Side-chain substitutions in a nanobody directed at a Streptomyces carrier domain

The surface the nanobody covers is a largely nonpolar helical patch, bordered by a more polar loop, on a carrier domain-containing protein from Streptomyces. Nothing here is measured in the laboratory: the structures are computed, and each effect is judged from the modelled interface.

Target sequence: MELTAIVADVLGIAPERVVDSARPGELENWDSVRHVHLIMRLEKQYGVSFDYAEMTRLTSVGDIRSALREKGADTGVARGGETGGRSGGESGAEPAARAENGNV

Starting nanobody: QVQLQESGGGLVQPGGSLRLSCTASESNILILNMGWYRQISGKERELVARIDYLTGDTDYSDSVKGRFTITRDNTKNTVYLQMNSLKRGDTAVYYCNADFFLKGRERNIWGQGTQVTVSS

This is the structural model for those sequences.
């Protein structure tokens, strides 16, 4: 699965808005809470682990992609600000690859 | 069990300054946001200042804007509230509050409170 689609699903936005330069505070809903949810989802998807210091240093989609690649993950193709008219479409299709995270 | 330790309260004259600090006691947590609320005698707790730990975005009540500044120390799970130009109306118990993440769960906790008294 592509990194872009996972980010779009967690943030609840269209995949076309997820470009590598995007940062917390710039995209809608990307605050500390959603950041942690995103990282947890990526850990499960790619079978990697991030400590809390790493989580705080990942300050863009591009930083996340680079960190995943350094850990040996295949993140797929980055989306730039100019992609053809293709929609990512089905954000959120994965059934809670999830954590119990939505249940506190 | 995570606890918040507040310090820095006390007695100060009008126009004076105080600096509050609040530290989460556990090292293996991820702070999401932290801040202070205050309870003026006979009133409900109200927001004073809050900071998102990732973005650095701050939120202040109108009554303290320009006088109070919240900052964070990303290395210590600690926030500070610099309170300048204190007024008698700032007299209250100040409570630290934190949202944090631990073992897949989001939690919200309160400190015990610290008294700030502004009096001549």
């Amino acid at each position: 699965m592509e990194l872009t689609a996972i980010v779009a699903d967690v943030l609840g936005i269209a995949p076309e808005r997820v470009v590598d330069s995007a940062r917390p505070g710039e995209l809608e809903n990307w605050d500390s809470v959603r950041h942690v949810h995103l990282i947890m989802r990526l850990e499960k998807q790619y079978g990697v682990s991030f400590d809390y210091a790493e989580m705080t240093r990942l300050t863009s989609v591009g930083d996340i992609r680079s960190a995943l690649r350094e850990k040996g993950a295949d993140t797929g193709v980055a989306r730039g600000g100019e992609t053809g008219g293709r929609s990512g479409g089905e954000s959120g299709a994965e059934p809670a690859a999830r954590a119990e995270n939505g249940n506190v | 069990q995570v606890q918040l330790q507040e310090s820095g309260g006390g007695l100060v004259q009008p126009g004076g300054s105080l600096r509050l600090s609040c530290t989460a006691s556990e090292s293996n947590i991820l702070i999401l946001n932290m801040g202070w609320y205050r309870q003026i005698s006979g009133k409900e707790r109200e927001l004073v200042a809050r900071i998102d730990y990732l973005t650095g975005d701050t939120d202040y009540s109108d009554s303290v804007k320009g006088r109070f500044t919240i900052t964070r120390d990303n290395t210590k799970n600690t926030v500070y509230l610099q309170m300048n130009s204190l007024k008698r109306g700032d007299t209250a118990v100040y409570y630290c509050n934190a949202d944090f993440f631990l073992k897949g769960r989001e939690r919200n906790i309160w400190g015990q409170g610290t008294q700030v008294t502004v009096s001549s």

Residues are numbered sequentially along each chain, not by an antibody scheme. At the outset, the binder's CDR1 lies against target Ser32, Val33, Val36, Tyr52 and Met55. CDR2 covers the stretch from target Pro24 to His35, and CDR3 reaches target Val36, His37 and Met40. Each candidate is made from the baseline, the best design so far, and compared with it.

1. The first candidate changes CDR3 glycine 104, which has no stable contact with the target, to arginine. Following this substitution, predicted binding is enhanced, and the candidate becomes the baseline. Arg104 forms a salt bridge with target Glu43 and hydrogen-bonds to the backbone of target Phe50, while its own backbone bonds to target Tyr52. The gain may come from reaching new partners or from replacing a very flexible residue in the loop, and need not depend on charge.

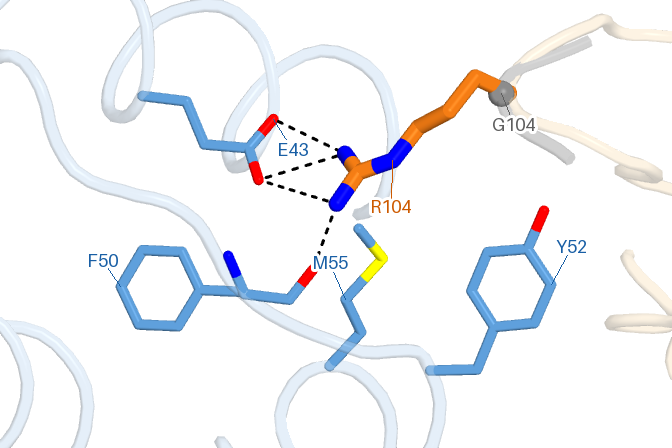
Glycine 104 (gray, overlaid on the new pose) to arginine (orange), with target Glu43, Phe50, Tyr52 and Met55 in blue. Each close-up shows one of several predicted models, with close polar atoms joined by dashes; only those that persist from model to model count as bonds in the text.

2. Phenylalanine 101 in CDR3, which rests on target Val36, Met40 and Tyr52, is changed to asparagine. This can be regarded as an upgrade to predicted binding, and it is carried forward. Asn101 gives up Val36 and Met40 but lies against Tyr52, hydrogen-bonding to it through both side chain and backbone. The phenyl ring is perhaps too bulky for the site, so that a smaller residue lets the loop settle.

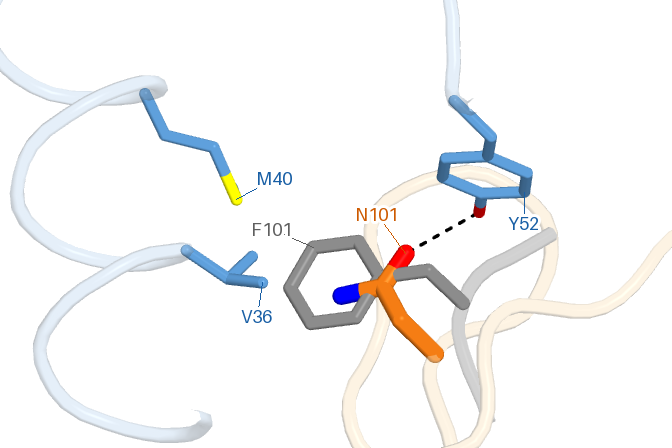
Phenylalanine 101 to asparagine, with target Val36, Met40 and Tyr52.

3. Asparagine 101, with its hydrogen bonds and packing against target Tyr52, is changed in turn to leucine. Predicted affinity improves over the baseline, and leucine is kept. The pose shifts: Leu101 contacts target Val36 and Tyr52 without the hydrogen bonds, binder Glu106 settles against target His37, and the backbone of binder Lys103 loses its bond to Tyr52. Leucine resembles asparagine in shape but is nonpolar, which probably suits these hydrophobic neighbours better.

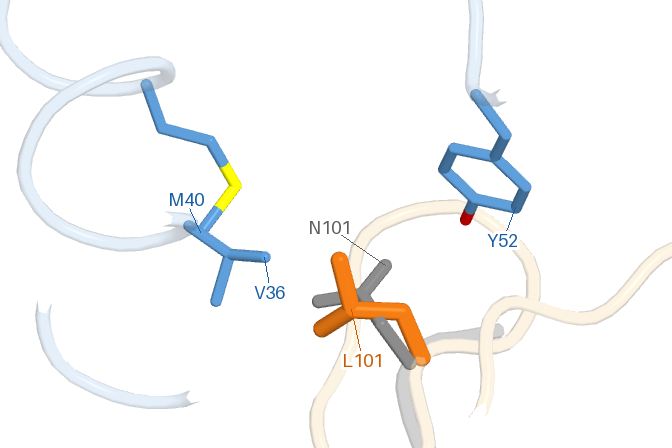
Asparagine 101 to leucine, with target Val36, Met40 and Tyr52.

4. This candidate combines tyrosine 53 to phenylalanine in CDR2 with glutamate 106 to isoleucine and arginine 107 to lysine in CDR3. Tyr53 only grazes target Ser32, Glu106 packs against and hydrogen-bonds to target His37, and Arg107 has no lasting partner. With these substitutions, modelled binding is enhanced, and all three enter the baseline. Ile106 lies on target Val36 and His37, whereas Phe53 and Lys107 make no stable contact. As the pose shifts, binder Leu30 reaches target Thr56, and binder Leu101 gains target Met55 and a bond from its backbone to Tyr52. Binder Asp52 eases away from target Asp31, and the backbones of binder Leu54 and Arg104 lose their bonds to Ser32 and Tyr52, respectively. Added nonpolar packing at 106 is a plausible cause, but no candidate isolates it.

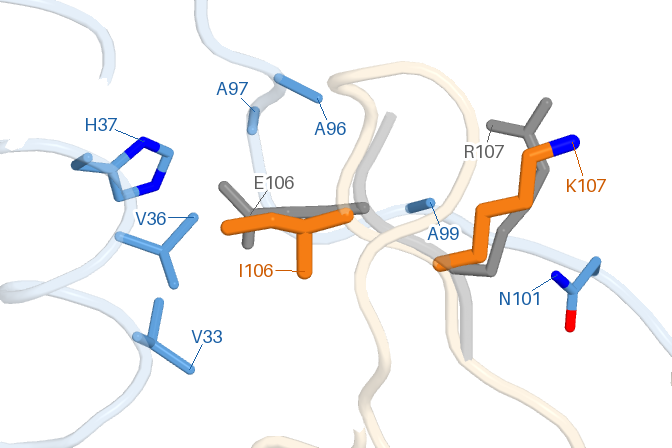
Glutamate 106 to isoleucine and arginine 107 to lysine, overlaid on the new pose, with target residues including Val33, Val36 and His37.

5. Isoleucine 29 to phenylalanine in CDR1 is combined with aspartate 99 to serine and leucine 102 to tryptophan in CDR3. Ile29 and Leu102 brush target Tyr52, and Asp99 brushes target Val33. The set is best seen as neutral for predicted binding, and the baseline stands. Both new rings remain marginal to Tyr52 and Ser99 has no stable contact, although a shift in pose lets the backbone of binder Asn28 bond to Tyr52. Extra bulk seems to offer little where it is not buried.

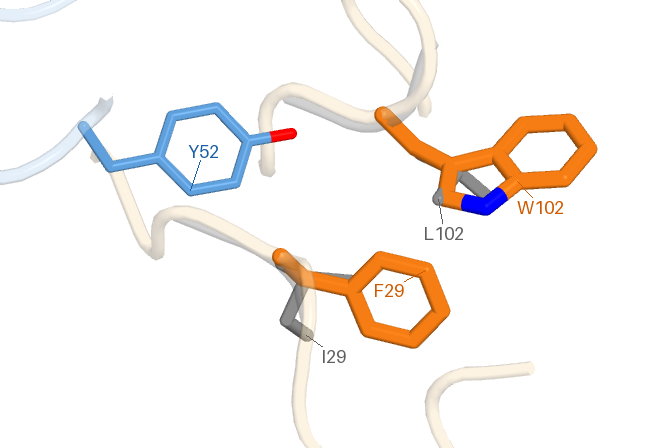
Leucine 102 to tryptophan and isoleucine 29 to phenylalanine, with target Tyr52.

6. Arginine 105, a CDR3 residue with no regular target partner, is changed to glutamate. Predicted affinity stays at the baseline level, and the substitution is set aside. Glu105 is equally unengaged, which probably explains why even a reversal of charge is tolerated.

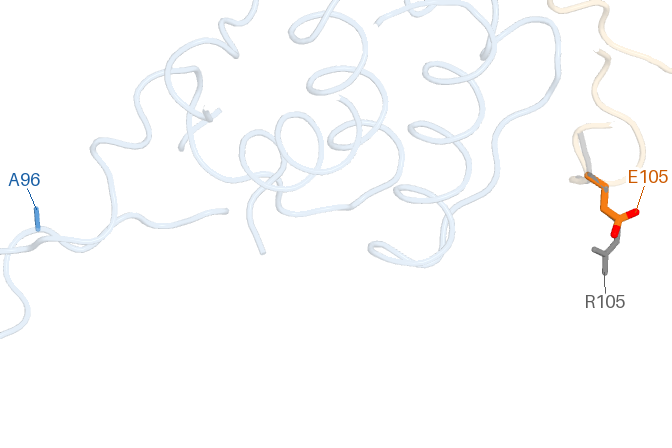
Arginine 105 to glutamate, with target Ala96.

7. Binder aspartate 99, at the fringe of target Val33, is changed to asparagine. Afterwards, computed binding is essentially unaltered, and aspartate stays. The pose moves, leaving Asn99 in slight contact with target Ala97 and separating binder Leu30 from target Thr56. Neither the charge at 99 nor that Thr56 contact appears essential.

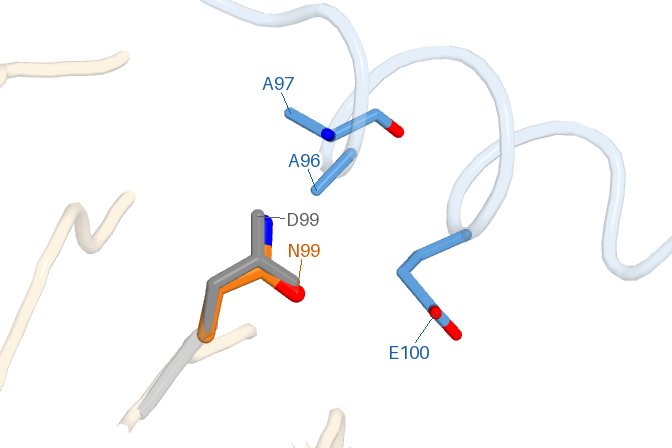
Aspartate 99 to asparagine, overlaid on the new pose, with target Ala96, Ala97 and Glu100.

8. Binder arginine 105, still free of stable contacts, is now changed to threonine. This counts as a neutral substitution for predicted binding and is not adopted. Thr105 finds no partner either. Since long, short and oppositely charged side chains fare alike, the position probably lies outside the working interface.

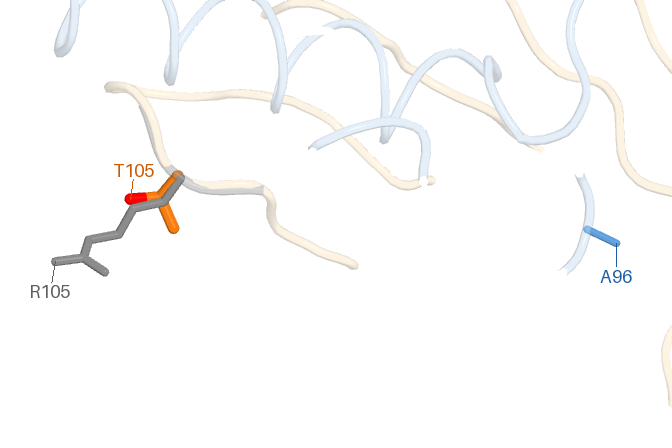
Arginine 105 to threonine, with target Ala96.

9. Leucine 30 to glutamate, aspartate 52 to histidine and isoleucine 106 to glutamine alter all three CDRs together. Leu30 rests on target Tyr52, Met55 and Thr56, and Ile106 on target Val36 and His37. Asp52 sits against target Ser32, hydrogen-bonding to its side chain and backbone, near the like-charged target Asp31. Predicted affinity falls far below the baseline, and the candidate is discarded. It cannot be placed reliably on the target, so no new contacts can be described. Making two nonpolar contact residues polar while disturbing the Ser32 bonds may remove too much support, but the damage cannot be apportioned.

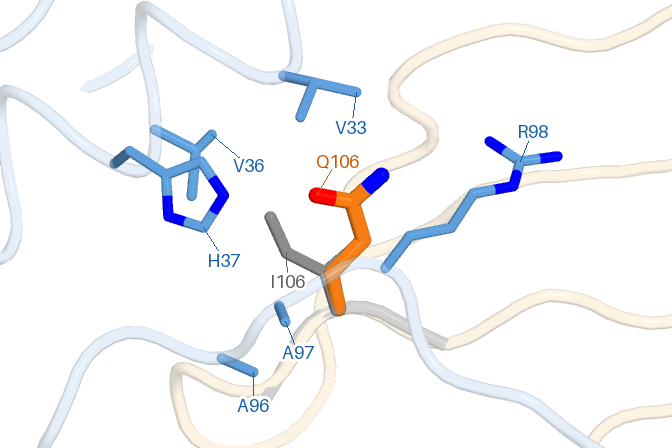
Isoleucine 106 to glutamine, laid onto the baseline pose, with target residues including Val33, Val36 and His37.

10. In CDR2, aspartate 57, which just reaches target Gly25, is changed to lysine. Following the substitution, predicted binding is much the same, and the baseline is retained. Lys57 holds no stable contact, so charge at this edge seems to matter little.

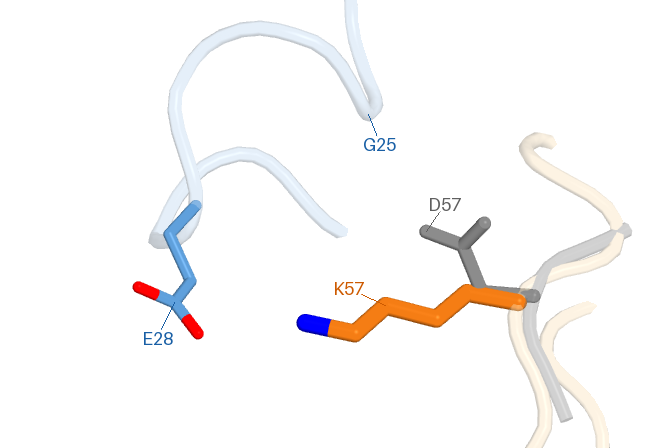
Aspartate 57 to lysine, with target Gly25 and Glu28.

11. Threonine 55 to asparagine in CDR2 accompanies aspartate 99 to asparagine and arginine 105 to lysine in CDR3. Thr55 lies on target Pro24 and Gly25, Asp99 skims target Val33, and Arg105 is unengaged. The combination amounts to a downgrade in predicted binding and is dropped. Asn55 keeps the threonine's contacts and adds a hydrogen bond to the backbone of target Trp30, while Asn99 and Lys105 have no stable partners. Elsewhere, binder Asp52 presses against target Asp31, and binder Leu101 leaves target Met40. The earlier tolerance at 99 and 105 points toward Asn55, perhaps through crowding of the two aspartates, although it is not tested alone.

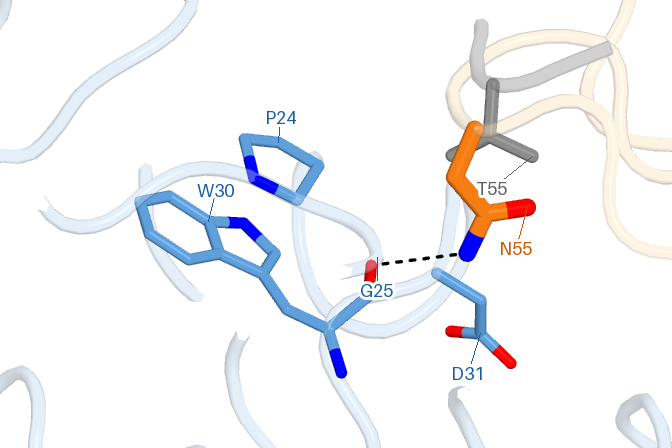
Threonine 55 to asparagine, with target Pro24, Gly25, Trp30 and Asp31.

12. Lysine 107 in CDR3, which has no persistent contact, is changed to tyrosine. The candidate matches the baseline in predicted affinity and does not replace it. Tyr107 also fails to engage the target, suggesting that this position contributes little directly.

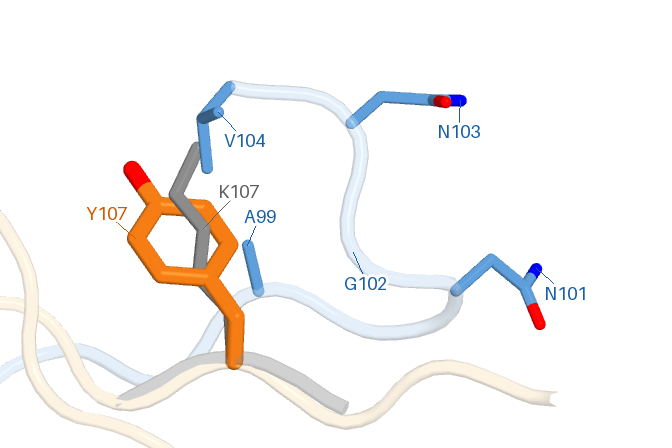
Lysine 107 to tyrosine, with target Ala99 and Asn101 to Val104.

13. Isoleucine 109, at the end of CDR3 and clear of the target, is changed to valine. Modelled binding is effectively unaltered, and isoleucine remains. Val109 is likewise out of contact, so the lost methyl group presumably costs the interface nothing.

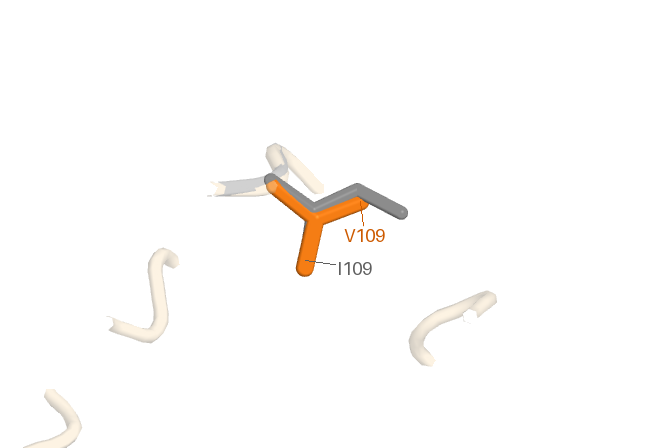
Isoleucine 109 to valine, overlaid on the new pose, with no target residue near enough to draw.

14. Binder leucine 101 is changed to glutamine. In the baseline it nestles among target Val36, Met40, Tyr52 and Met55, with its backbone bonded to Tyr52. This substitution represents a downgrade in predicted binding, so leucine stays. Gln101 keeps the backbone bond but packs only against Val36, and binder Leu30 loses target Thr56. Taken with phenylalanine and asparagine, the result suggests a site that prefers a nonpolar side chain of moderate size.

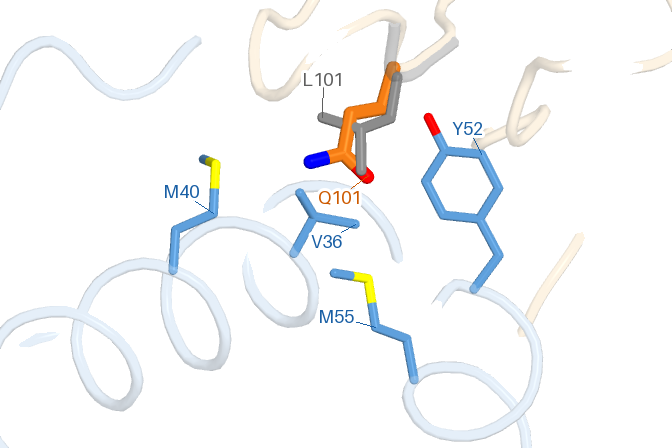
Leucine 101 to glutamine, with target Val36, Met40, Tyr52 and Met55.

15. In CDR1, leucine 30, which covers target Tyr52, Met55 and Thr56, is changed to lysine. Predicted affinity is diminished relative to the baseline, and the candidate is rejected. Lys30 stays on Tyr52 and hydrogen-bonds to Thr56 but loses Met55, while binder Leu101 and Arg104 both part from target Met40. The new bond apparently does not repay the lost packing, consistent with a patch poorly suited to charge.

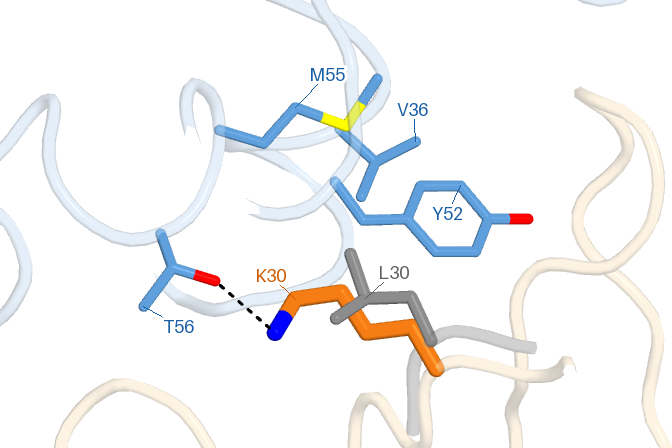
Leucine 30 to lysine, with target Val36, Tyr52, Met55 and Thr56.

16. Asparagine 28 in CDR1, in glancing contact with target Tyr52, is changed to aspartate. Following this change, predicted binding is about the same, and asparagine is kept. Asp28 is just as peripheral, so its charge probably remains exposed to solvent.

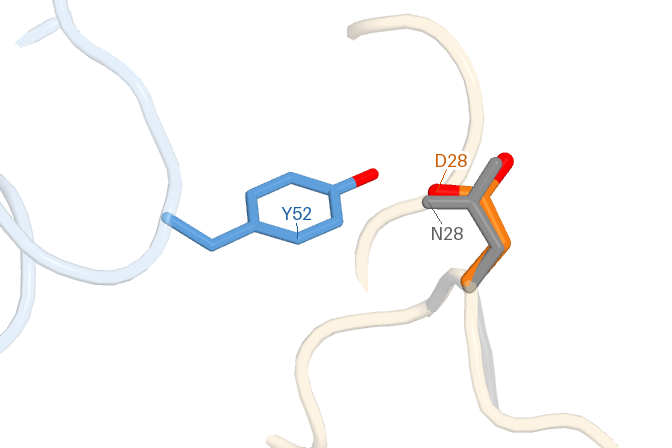
Asparagine 28 to aspartate, with target Tyr52.

17. Binder arginine 104 is changed to tyrosine. The arginine lies on target Met40, pairs with target Glu43 and bonds to the backbone of target Phe50. The exchange proves neutral for predicted binding, and arginine remains in the baseline. In a shifted pose, Tyr104 trades those contacts for packing against target Arg98. The backbone of binder Lys103 regains its bond to target Tyr52, and binder Leu101 leaves Met40. The salt bridge thus appears replaceable, either because the new contacts compensate or because much of the earlier gain comes from removing glycine.

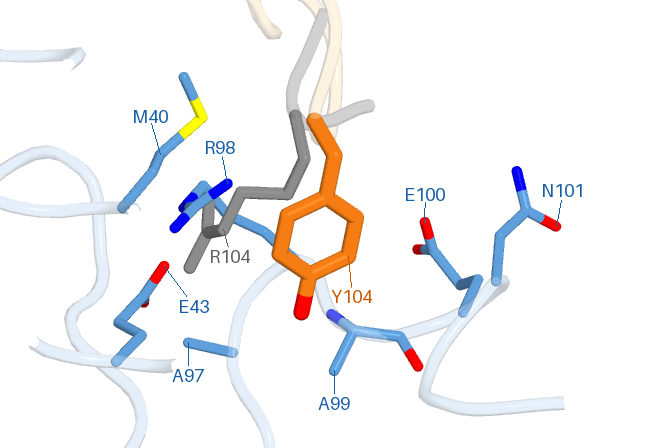
Arginine 104 to tyrosine, overlaid on the new pose, with target Met40, Glu43 and Ala97 to Asn101.

18. Asparagine 108 in CDR3, which lacks a stable target contact, is changed to tyrosine. Predicted affinity is level with the baseline, which is left unchanged. Tyr108 gains no lasting contact, so the ring presumably has nothing to pack against.

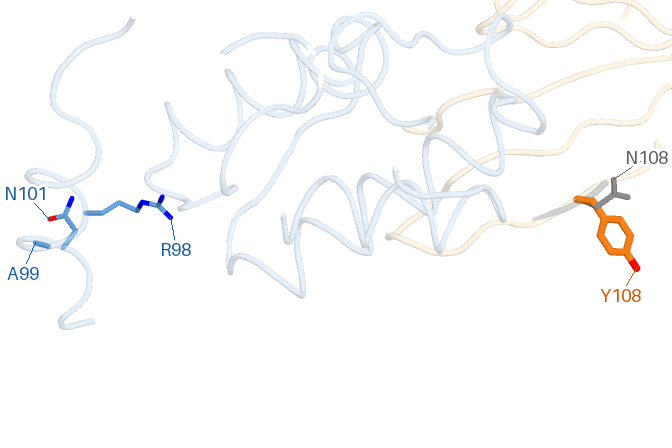
Asparagine 108 to tyrosine, with target Arg98, Ala99 and Asn101.

The best design overall is candidate 4, which differs from the start at Phe53, Leu101, Arg104, Ile106 and Lys107. It is predicted to bind far better than the starting nanobody, with a confidently modelled interface.

Final nanobody: QVQLQESGGGLVQPGGSLRLSCTASESNILILNMGWYRQISGKERELVARIDFLTGDTDYSDSVKGRFTITRDNTKNTVYLQMNSLKRGDTAVYYCNADFLLKRRIKNIWGQGTQVTVSS

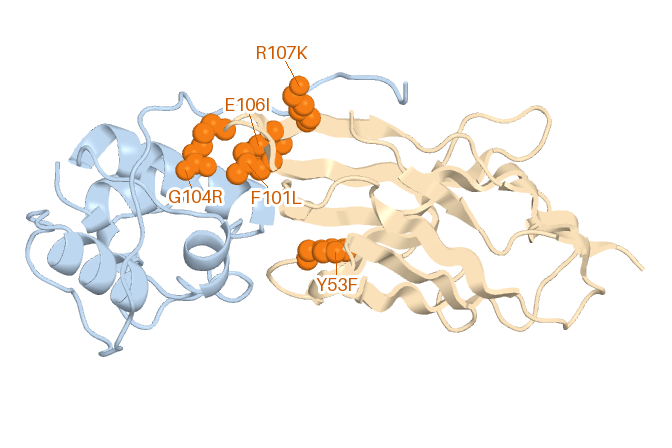
The final complex, with the target in pale blue, the binder in pale orange and the substituted side chains as orange spheres.

Against this target, the predictions favor medium-sized aliphatic side chains over the helical patch. Binder Leu101 sits among target Val36, Met40, Tyr52 and Met55, and binder Leu30 covers target Tyr52, Met55 and Thr56. Binder Ile106 adds packing on target Val36 and His37, though its separate worth is untested. At binder position 104, arginine reaching target Glu43 is preferred to glycine, but tyrosine serves about as well. On the loop side, the favored design holds target Ser32 through hydrogen bonds from binder Asp52 and the backbone of binder Leu32, with binder Leu54 and Thr55 against target Pro24; none of these is varied alone.

The predictions argue against charge at binder position 30, against an amide or a phenyl ring in place of Leu101 and, less certainly, against asparagine at 55. They most strongly disfavor the combined loss of Leu30, Asp52 and Ile106. The substitutions tried at binder positions 28, 29, 57, 99, 102, 105 and 107 to 109 offer no evident gain by themselves. What the predictions favor most consistently is well-fitted nonpolar packing around target Val36, Tyr52 and Met55, even at the price of a hydrogen bond.